Sequence variants of a minibinder against a Pseudonocardiaceae ATPase domain protein

The target is a histidine kinase/HSP90-like ATPase domain-containing protein from Pseudonocardiaceae.

Target sequence: MDRADVELTLAARPAHLSTVRAVAKAIARPLPGLAVDLVIAVDEACGTLIARARRHALLVCRFVRDGDSVRFRAQVRSSAVTVPDHRSLYWRVVSSVTDTVATWVDGDGLLHVELRCRA

Starting binder sequence: SSEDQDNFLEFLSNNGGIEISELPGSDKIEVVVIELFKTDKVREYLIILYFYDKDGNLLDIVTIRVTIEKN

Modelled complex:
């Protein structure tokens, strides 16, 4: 199975979640048992980033499929300085369908999510 | 493999994600695919989605860069 690396750049708007989901489905196609979990994780992560994005921000997403796993990273210029509470629905949903998940704000004011789904 | 490549591009161009007509106000999506790099082991594409309303005004652009490496 080949390694795939896909980067998306799009406006941080809820209307673009369908595009992000479509790319997730496409990259997970060789790993059909993983596709549902990846789409759920990505949809929740990107929806959260979009909700906290500055006006006119770009959402930058990256998928890397290597072997039987997909790593997903996303970032957006954030209006918030904090990450979602660890007791939030966000953490519960994403952690239930992923092996790993991390969410942080960096020194430049970007809100990041990194997660991995393994088949 | 070229199967992964073909499936991904076909999926994006035909239906899965291209049914992005769910974008509010969108009537038409124009897809441009540019081959950036191709060797025996690596292929790289840039895919640009242009979203238009019914009057032909550009609503939004989505850029997707794809790199496939043969293992």
């Amino acid at each position: 199975m080949d390694r795939a690396d896909v980067e998306l750049t799009l406006a941080a708007r809820p209307a673009h979640l369908s595009t992000v989901r479509a790319v997730a489905k496409a990259i997970a196609r060789p790993l059909p048992g993983l596709a549902v979990d990846l789409v759920i994780a990505v949809d929740e992560a990107c929806g959260t980033l979009i909700a906290r994005a500055r006006r006119h921000a770009l959402l930058v997403c990256r998928f890397v499929r290597d072997g039987d796993s997909v790593r997903f990273r996303a970032q957006v210029r954030s209006s918030a300085v904090t990450v979602p509470d660890h007791r939030s629905l966000y953490w519960r949903v994403v952690s239930s369908v992923t092996d790993t998940v991390a969410t942080w704000v960096d020194g430049d004011g970007l809100l990041h999510v990194e997660l991995r789904c393994r088949a | 493999s070229s199967e992964d490549q073909d499936n991904f591009l076909e999926f994006l161009s035909n239906n899965g994600g291209i049914e992005i007509s769910e974008l509010p106000g969108s009537d038409k999506i124009e897809v441009v695919v540019i081959e950036l790099f191709k060797t025996d082991k690596v292929r790289e594409y840039l895919i640009i989605l242009y979203f238009y309303d019914k009057d032909g005004n550009l609503l939004d652009i989505v850029t997707i860069r794809v790199t496939i490496e043969k293992n």

All structures and binding outcomes described here are computed predictions, and none comes from an experiment.

In round 1, the binder mutation K70N leaves predicted binding about the same. This loop position near the C-terminus only grazes target D2, as either lysine or asparagine, so the positive charge seems to contribute little. A salt bridge appears elsewhere, between binder E22 and target R21, without evident benefit. The starting design remains the template, the best design so far and the basis for the next mutation.

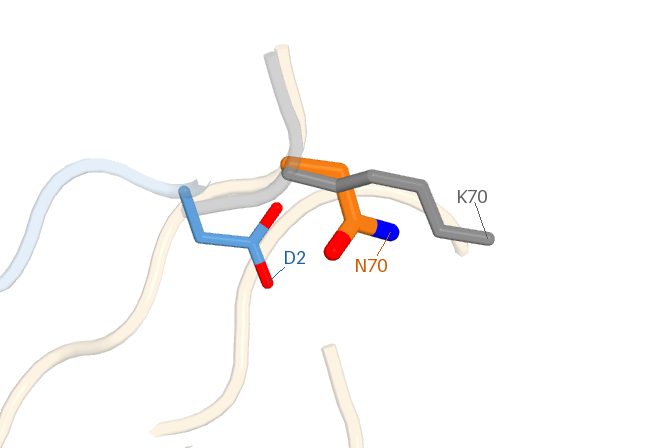
K70N beside target D2, with the old side chain in gray, the new one in orange and the target in blue. Dashes in these pictures mark polar contacts in a single prediction; the text goes by what most predictions agree on, which may be fewer bonds.

Round 2 tests N7Q, and predicted binding is essentially unchanged. In the binder's first helix, asparagine scarcely reaches target R29, while glutamine, one methylene longer, rests against it. The closer contact brings no clear gain, and N7 stays.

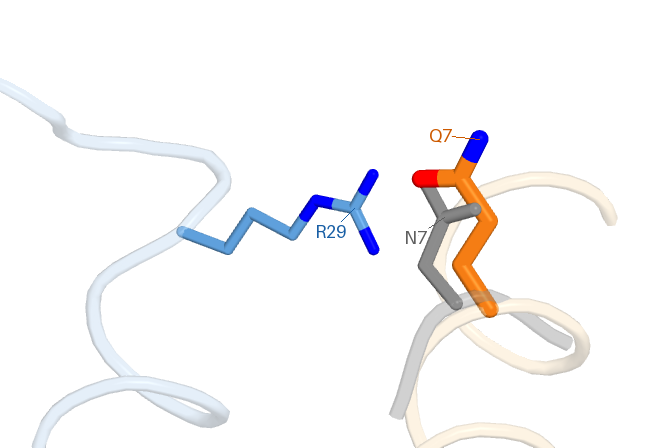
N7Q with target R29.

Round 3 combines F8L and I18V, which together are predicted to improve binding. In the helix, F8 lies against target V6 and A26, and the smaller leucine keeps only the A26 contact. At loop position 18, valine meets target T19, where isoleucine had no lasting partner. Binder L23 also loosens from target A15, and binder I68 from target A4. The smaller side chains may let the binder settle differently, but neither mutation can be credited alone. Both enter the template.

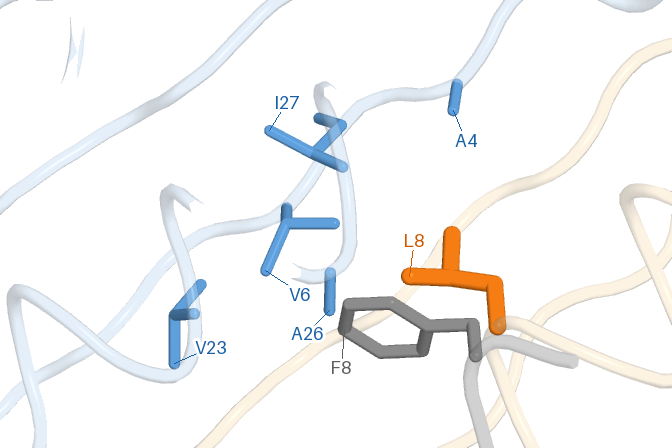
F8L among target A4, V6, V23, A26 and I27.

In round 4, I68L gives a better predicted binder. This position is in the third strand, which pairs with a target strand. Isoleucine contacts the charged target D2, whereas leucine sits against target A4, a more natural partner for a hydrocarbon side chain. Binder Q5 also gains a hydrogen bond to the backbone of target R3, and binder N71 settles against target M1. A better fit at this end of the strand plausibly explains the gain, and L68 is carried forward.

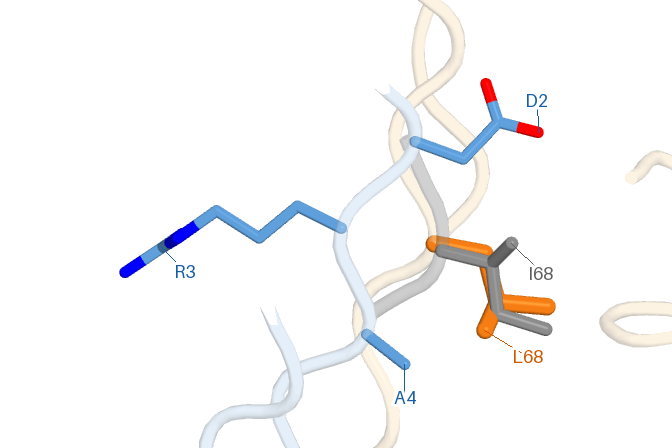
I68L alongside target D2, R3 and A4.

Round 5 introduces L23I, with no appreciable effect on predicted binding. In the current template, this loop leucine only brushes target A15, and isoleucine is similarly marginal against target A15 and H16. Side-chain branching probably matters little in so loose a contact. The template keeps L23.

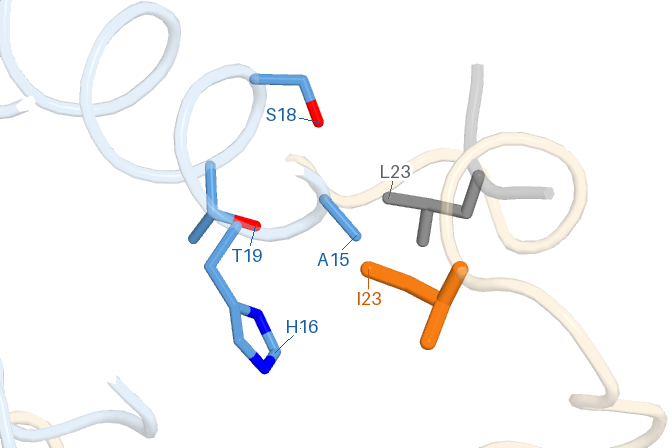
L23I near target A15, H16, S18 and T19.

With D60E in round 6, predicted binding holds level. The aspartate, in the third strand, forms a salt bridge with target R13 and a hydrogen bond to target H16. Glutamate preserves both and also leans on H16, suggesting that the site has room for either acid. D60 is retained.

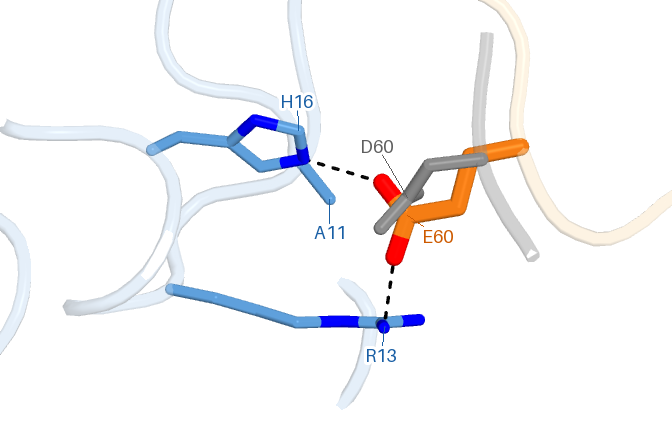
D60E with target A11, R13 and H16.

In round 7, E69D yields a comparable predicted binder. The shorter acid loses glutamate's salt bridge and side-chain packing with target R3 but keeps the hydrogen bond between their backbones. Binder Q5 meanwhile gains contact with target D2. The salt bridge may be dispensable, or its loss may be offset. The template is unaltered.

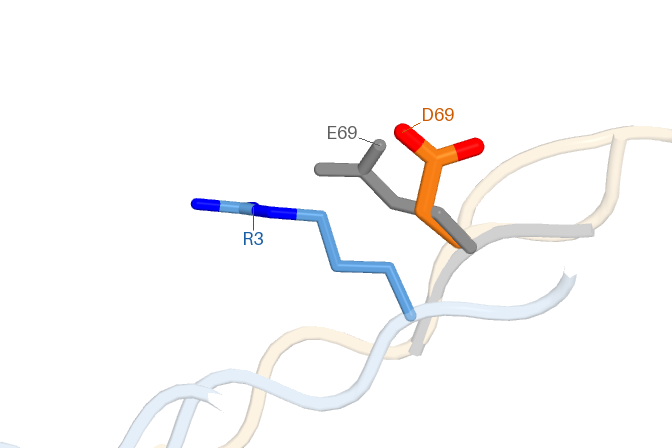
E69D opposite target R3.

The round 8 mutation, S26V, is predicted to improve binding. Neither serine nor valine at this loop position makes a persistent contact with the target, so the contacts do not explain the result. An effect on the binder's own loop conformation is one possibility. V26 joins the template.

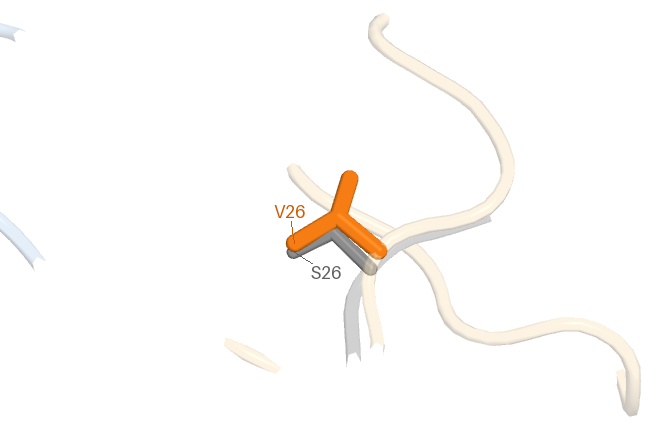
S26V, with no target residue near enough to be drawn.

Round 9 tests D60S, and predicted binding is about the same. Serine gives up the salt bridge to target R13 as well as the hydrogen bond and packing with target H16, leaving only glancing contact. Favorable as those interactions look, they apparently add little net benefit, perhaps because water competes for the same polar groups. The template keeps aspartate.

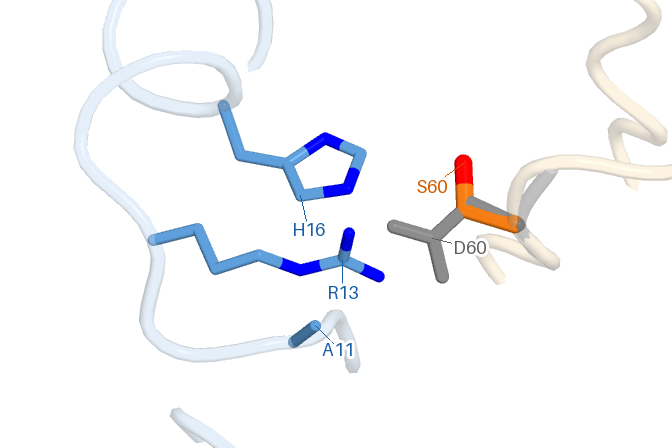
D60S with target A11, R13 and H16.

In round 11's predecessor position along the same strand lies T63, and in round 10 the mutation T63L leaves predicted binding effectively unchanged. Both residues hold target T9 through a hydrogen bond between main-chain atoms, which requires no particular side chain. That probably accounts for the tolerance, and T63 stays.

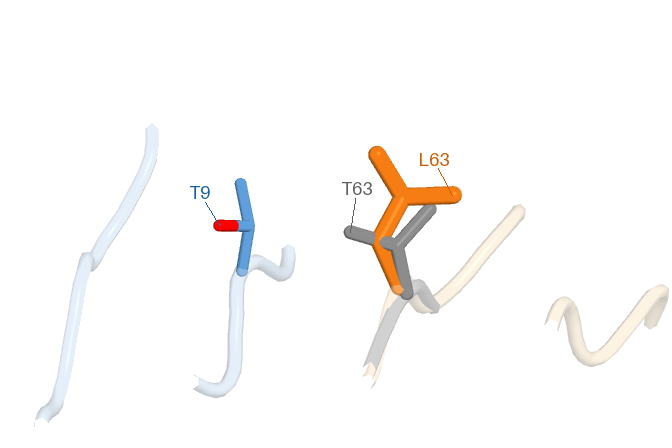
T63L opposite target T9.

In round 11, D60K is predicted to impair binding severely. Lysine still lies against target H16 and hydrogen-bonds to it, but the salt bridge with target R13 is gone. Serine lost that bridge without penalty, so its absence is an insufficient explanation. More likely, a long, positively charged side chain is unwelcome near the positive arginine. The mutation is discarded.

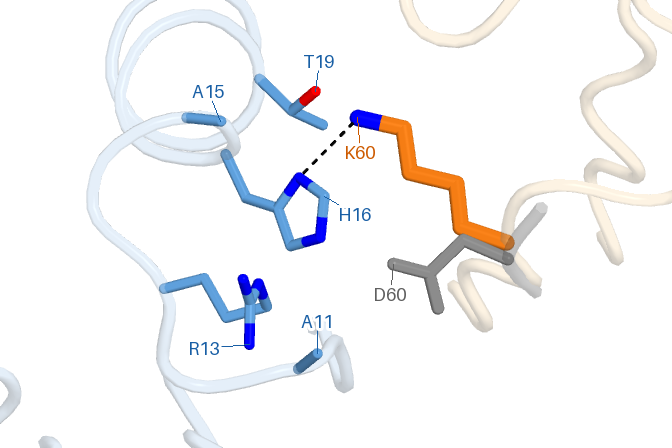
D60K among target A11, R13, A15, H16 and T19.

Round 12 brings F11E, and predicted binding is improved. The helix phenylalanine rests on target A26. Glutamate maintains that contact and adds a salt bridge to target R29, probably suiting a site where a nonpolar surface borders a positive charge. Elsewhere, binder L12 gains contact with target A26, binder V18 shifts from target T19 to S18, and binder E22 makes a backbone hydrogen bond with that same serine. This variant becomes the template.

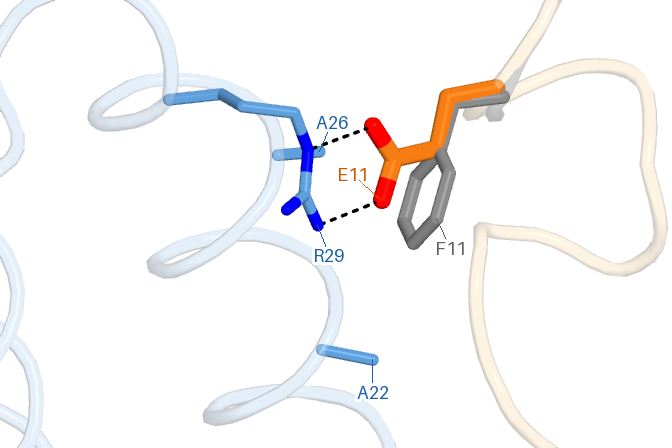
F11E facing target A22, A26 and R29.

Round 13 pairs D4S with R65D and produces a far poorer predicted binder. In the template, binder D4 in the helix touches target P30, while binder R65 in the third strand engages target E7 through backbone pairing, packing and a salt bridge. The variant cannot be placed reliably on the target, so its contacts are unknown. An aspartate facing E7 could repel it and disturb the strand pairing, but D4S may also contribute. Neither is kept.

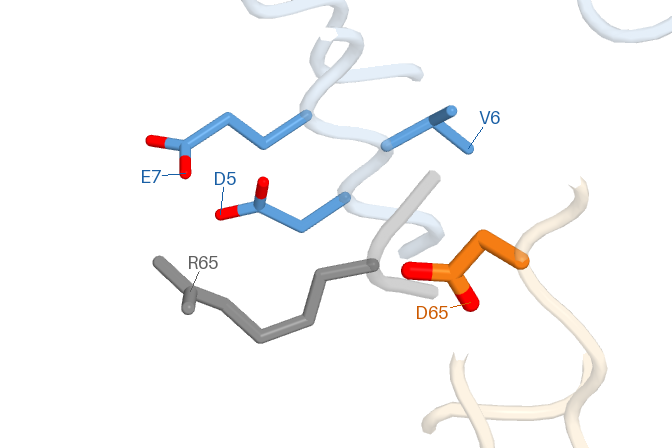
R65D near target D5, V6 and E7, with the variant superimposed on the template's pose.

In round 14, Q5D makes little difference to predicted binding. The helix glutamine contacts target D2 and hydrogen-bonds to the backbone of target R3. Aspartate instead forms a salt bridge with the target's R65, while bringing its negative charge close to target D2. The gain and the costs may roughly cancel. Q5 remains.

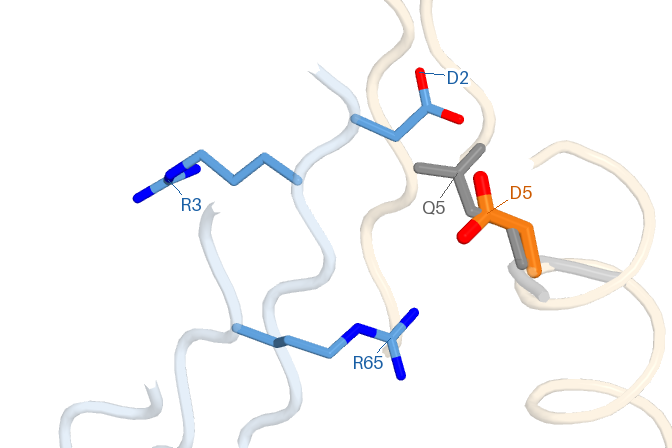
Q5D with target D2, R3 and R65.

Round 15 combines Q5H and T67N, and predicted binding is again about level. Histidine reproduces glutamine's contacts with target D2 and R3, and asparagine maintains the strand's backbone hydrogen bond to target D5. Binder V18 regains target T19, while binder R65 loses its salt bridge to target E7, and binder V66 and E69 lose their packing against target V6 and R3, respectively. The preserved backbone pairing may cushion these losses. Neither mutation is adopted.

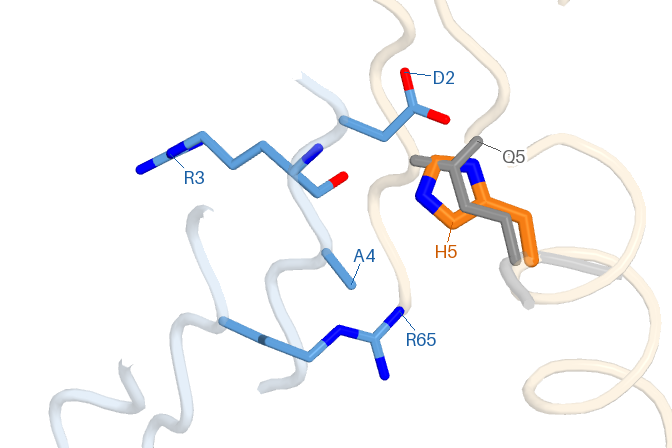
Q5H with target D2, R3, A4 and R65.

In round 16, E44K leaves predicted binding much as it was. This position in the second strand has no stable target contact with either charge, which may explain its tolerance. Binder R65 loses its packing and salt bridge with target E7, and binder V66 its contact with target V6, at no apparent cost. The template keeps E44.

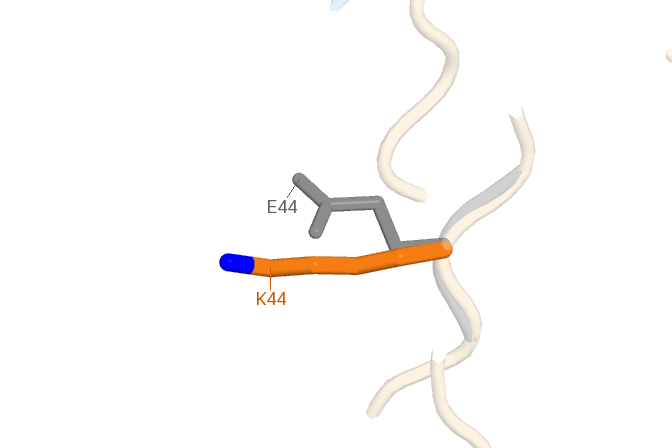
E44K, with no target residue near enough to be drawn.

The best design overall is the template from round 12, carrying F8L, F11E, I18V, S26V and I68L. It is a far better predicted binder than the starting design, and its interface is modelled with confidence.

Final binder sequence: SSEDQDNLLEELSNNGGVEISELPGVDKIEVVVIELFKTDKVREYLIILYFYDKDGNLLDIVTIRVTLEKN

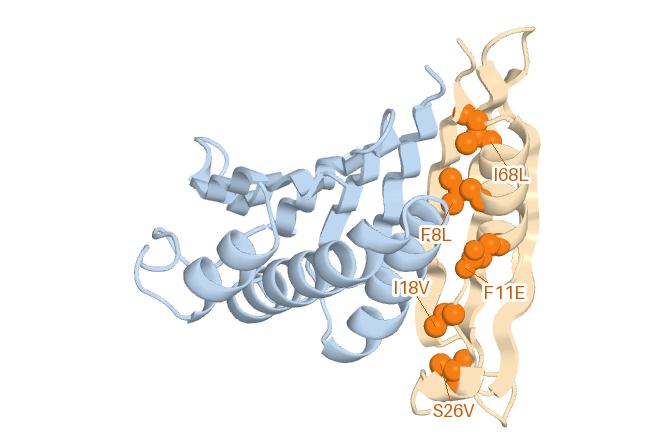
The final complex, with the target in pale blue, the binder in pale orange and the side chains that differ from the start as orange spheres.

Against this target, the predictions favor a binder strand whose positions 63, 65, 67 and 69 pair through their backbones with target T9, E7, D5 and R3. Between them, nonpolar V62, I64, V66 and L68 cover target L10, L8, V6 and A4, with leucine preferred to isoleucine at 68. Positions 63, 67 and 69 tolerate the replacements tried.

On the binder helix, the favored pattern is leucine at 8 and 12 against the nonpolar surface around target A26, with glutamate at 11 reaching target R29. In the loops, the predictions favor valine at 18, although it is tested only together with L8, and valine at 26, for reasons the contacts do not reveal.

Binder position 60 accepts either acid or a small neutral serine, but the predictions strongly disfavor lysine there, near target R13. They also argue against combining D4S with R65D, which would set an acid opposite target E7. Losing a salt bridge is often tolerated in this series, whereas both large drops in predicted binding involve replacing a bridging residue with one of the opposite charge.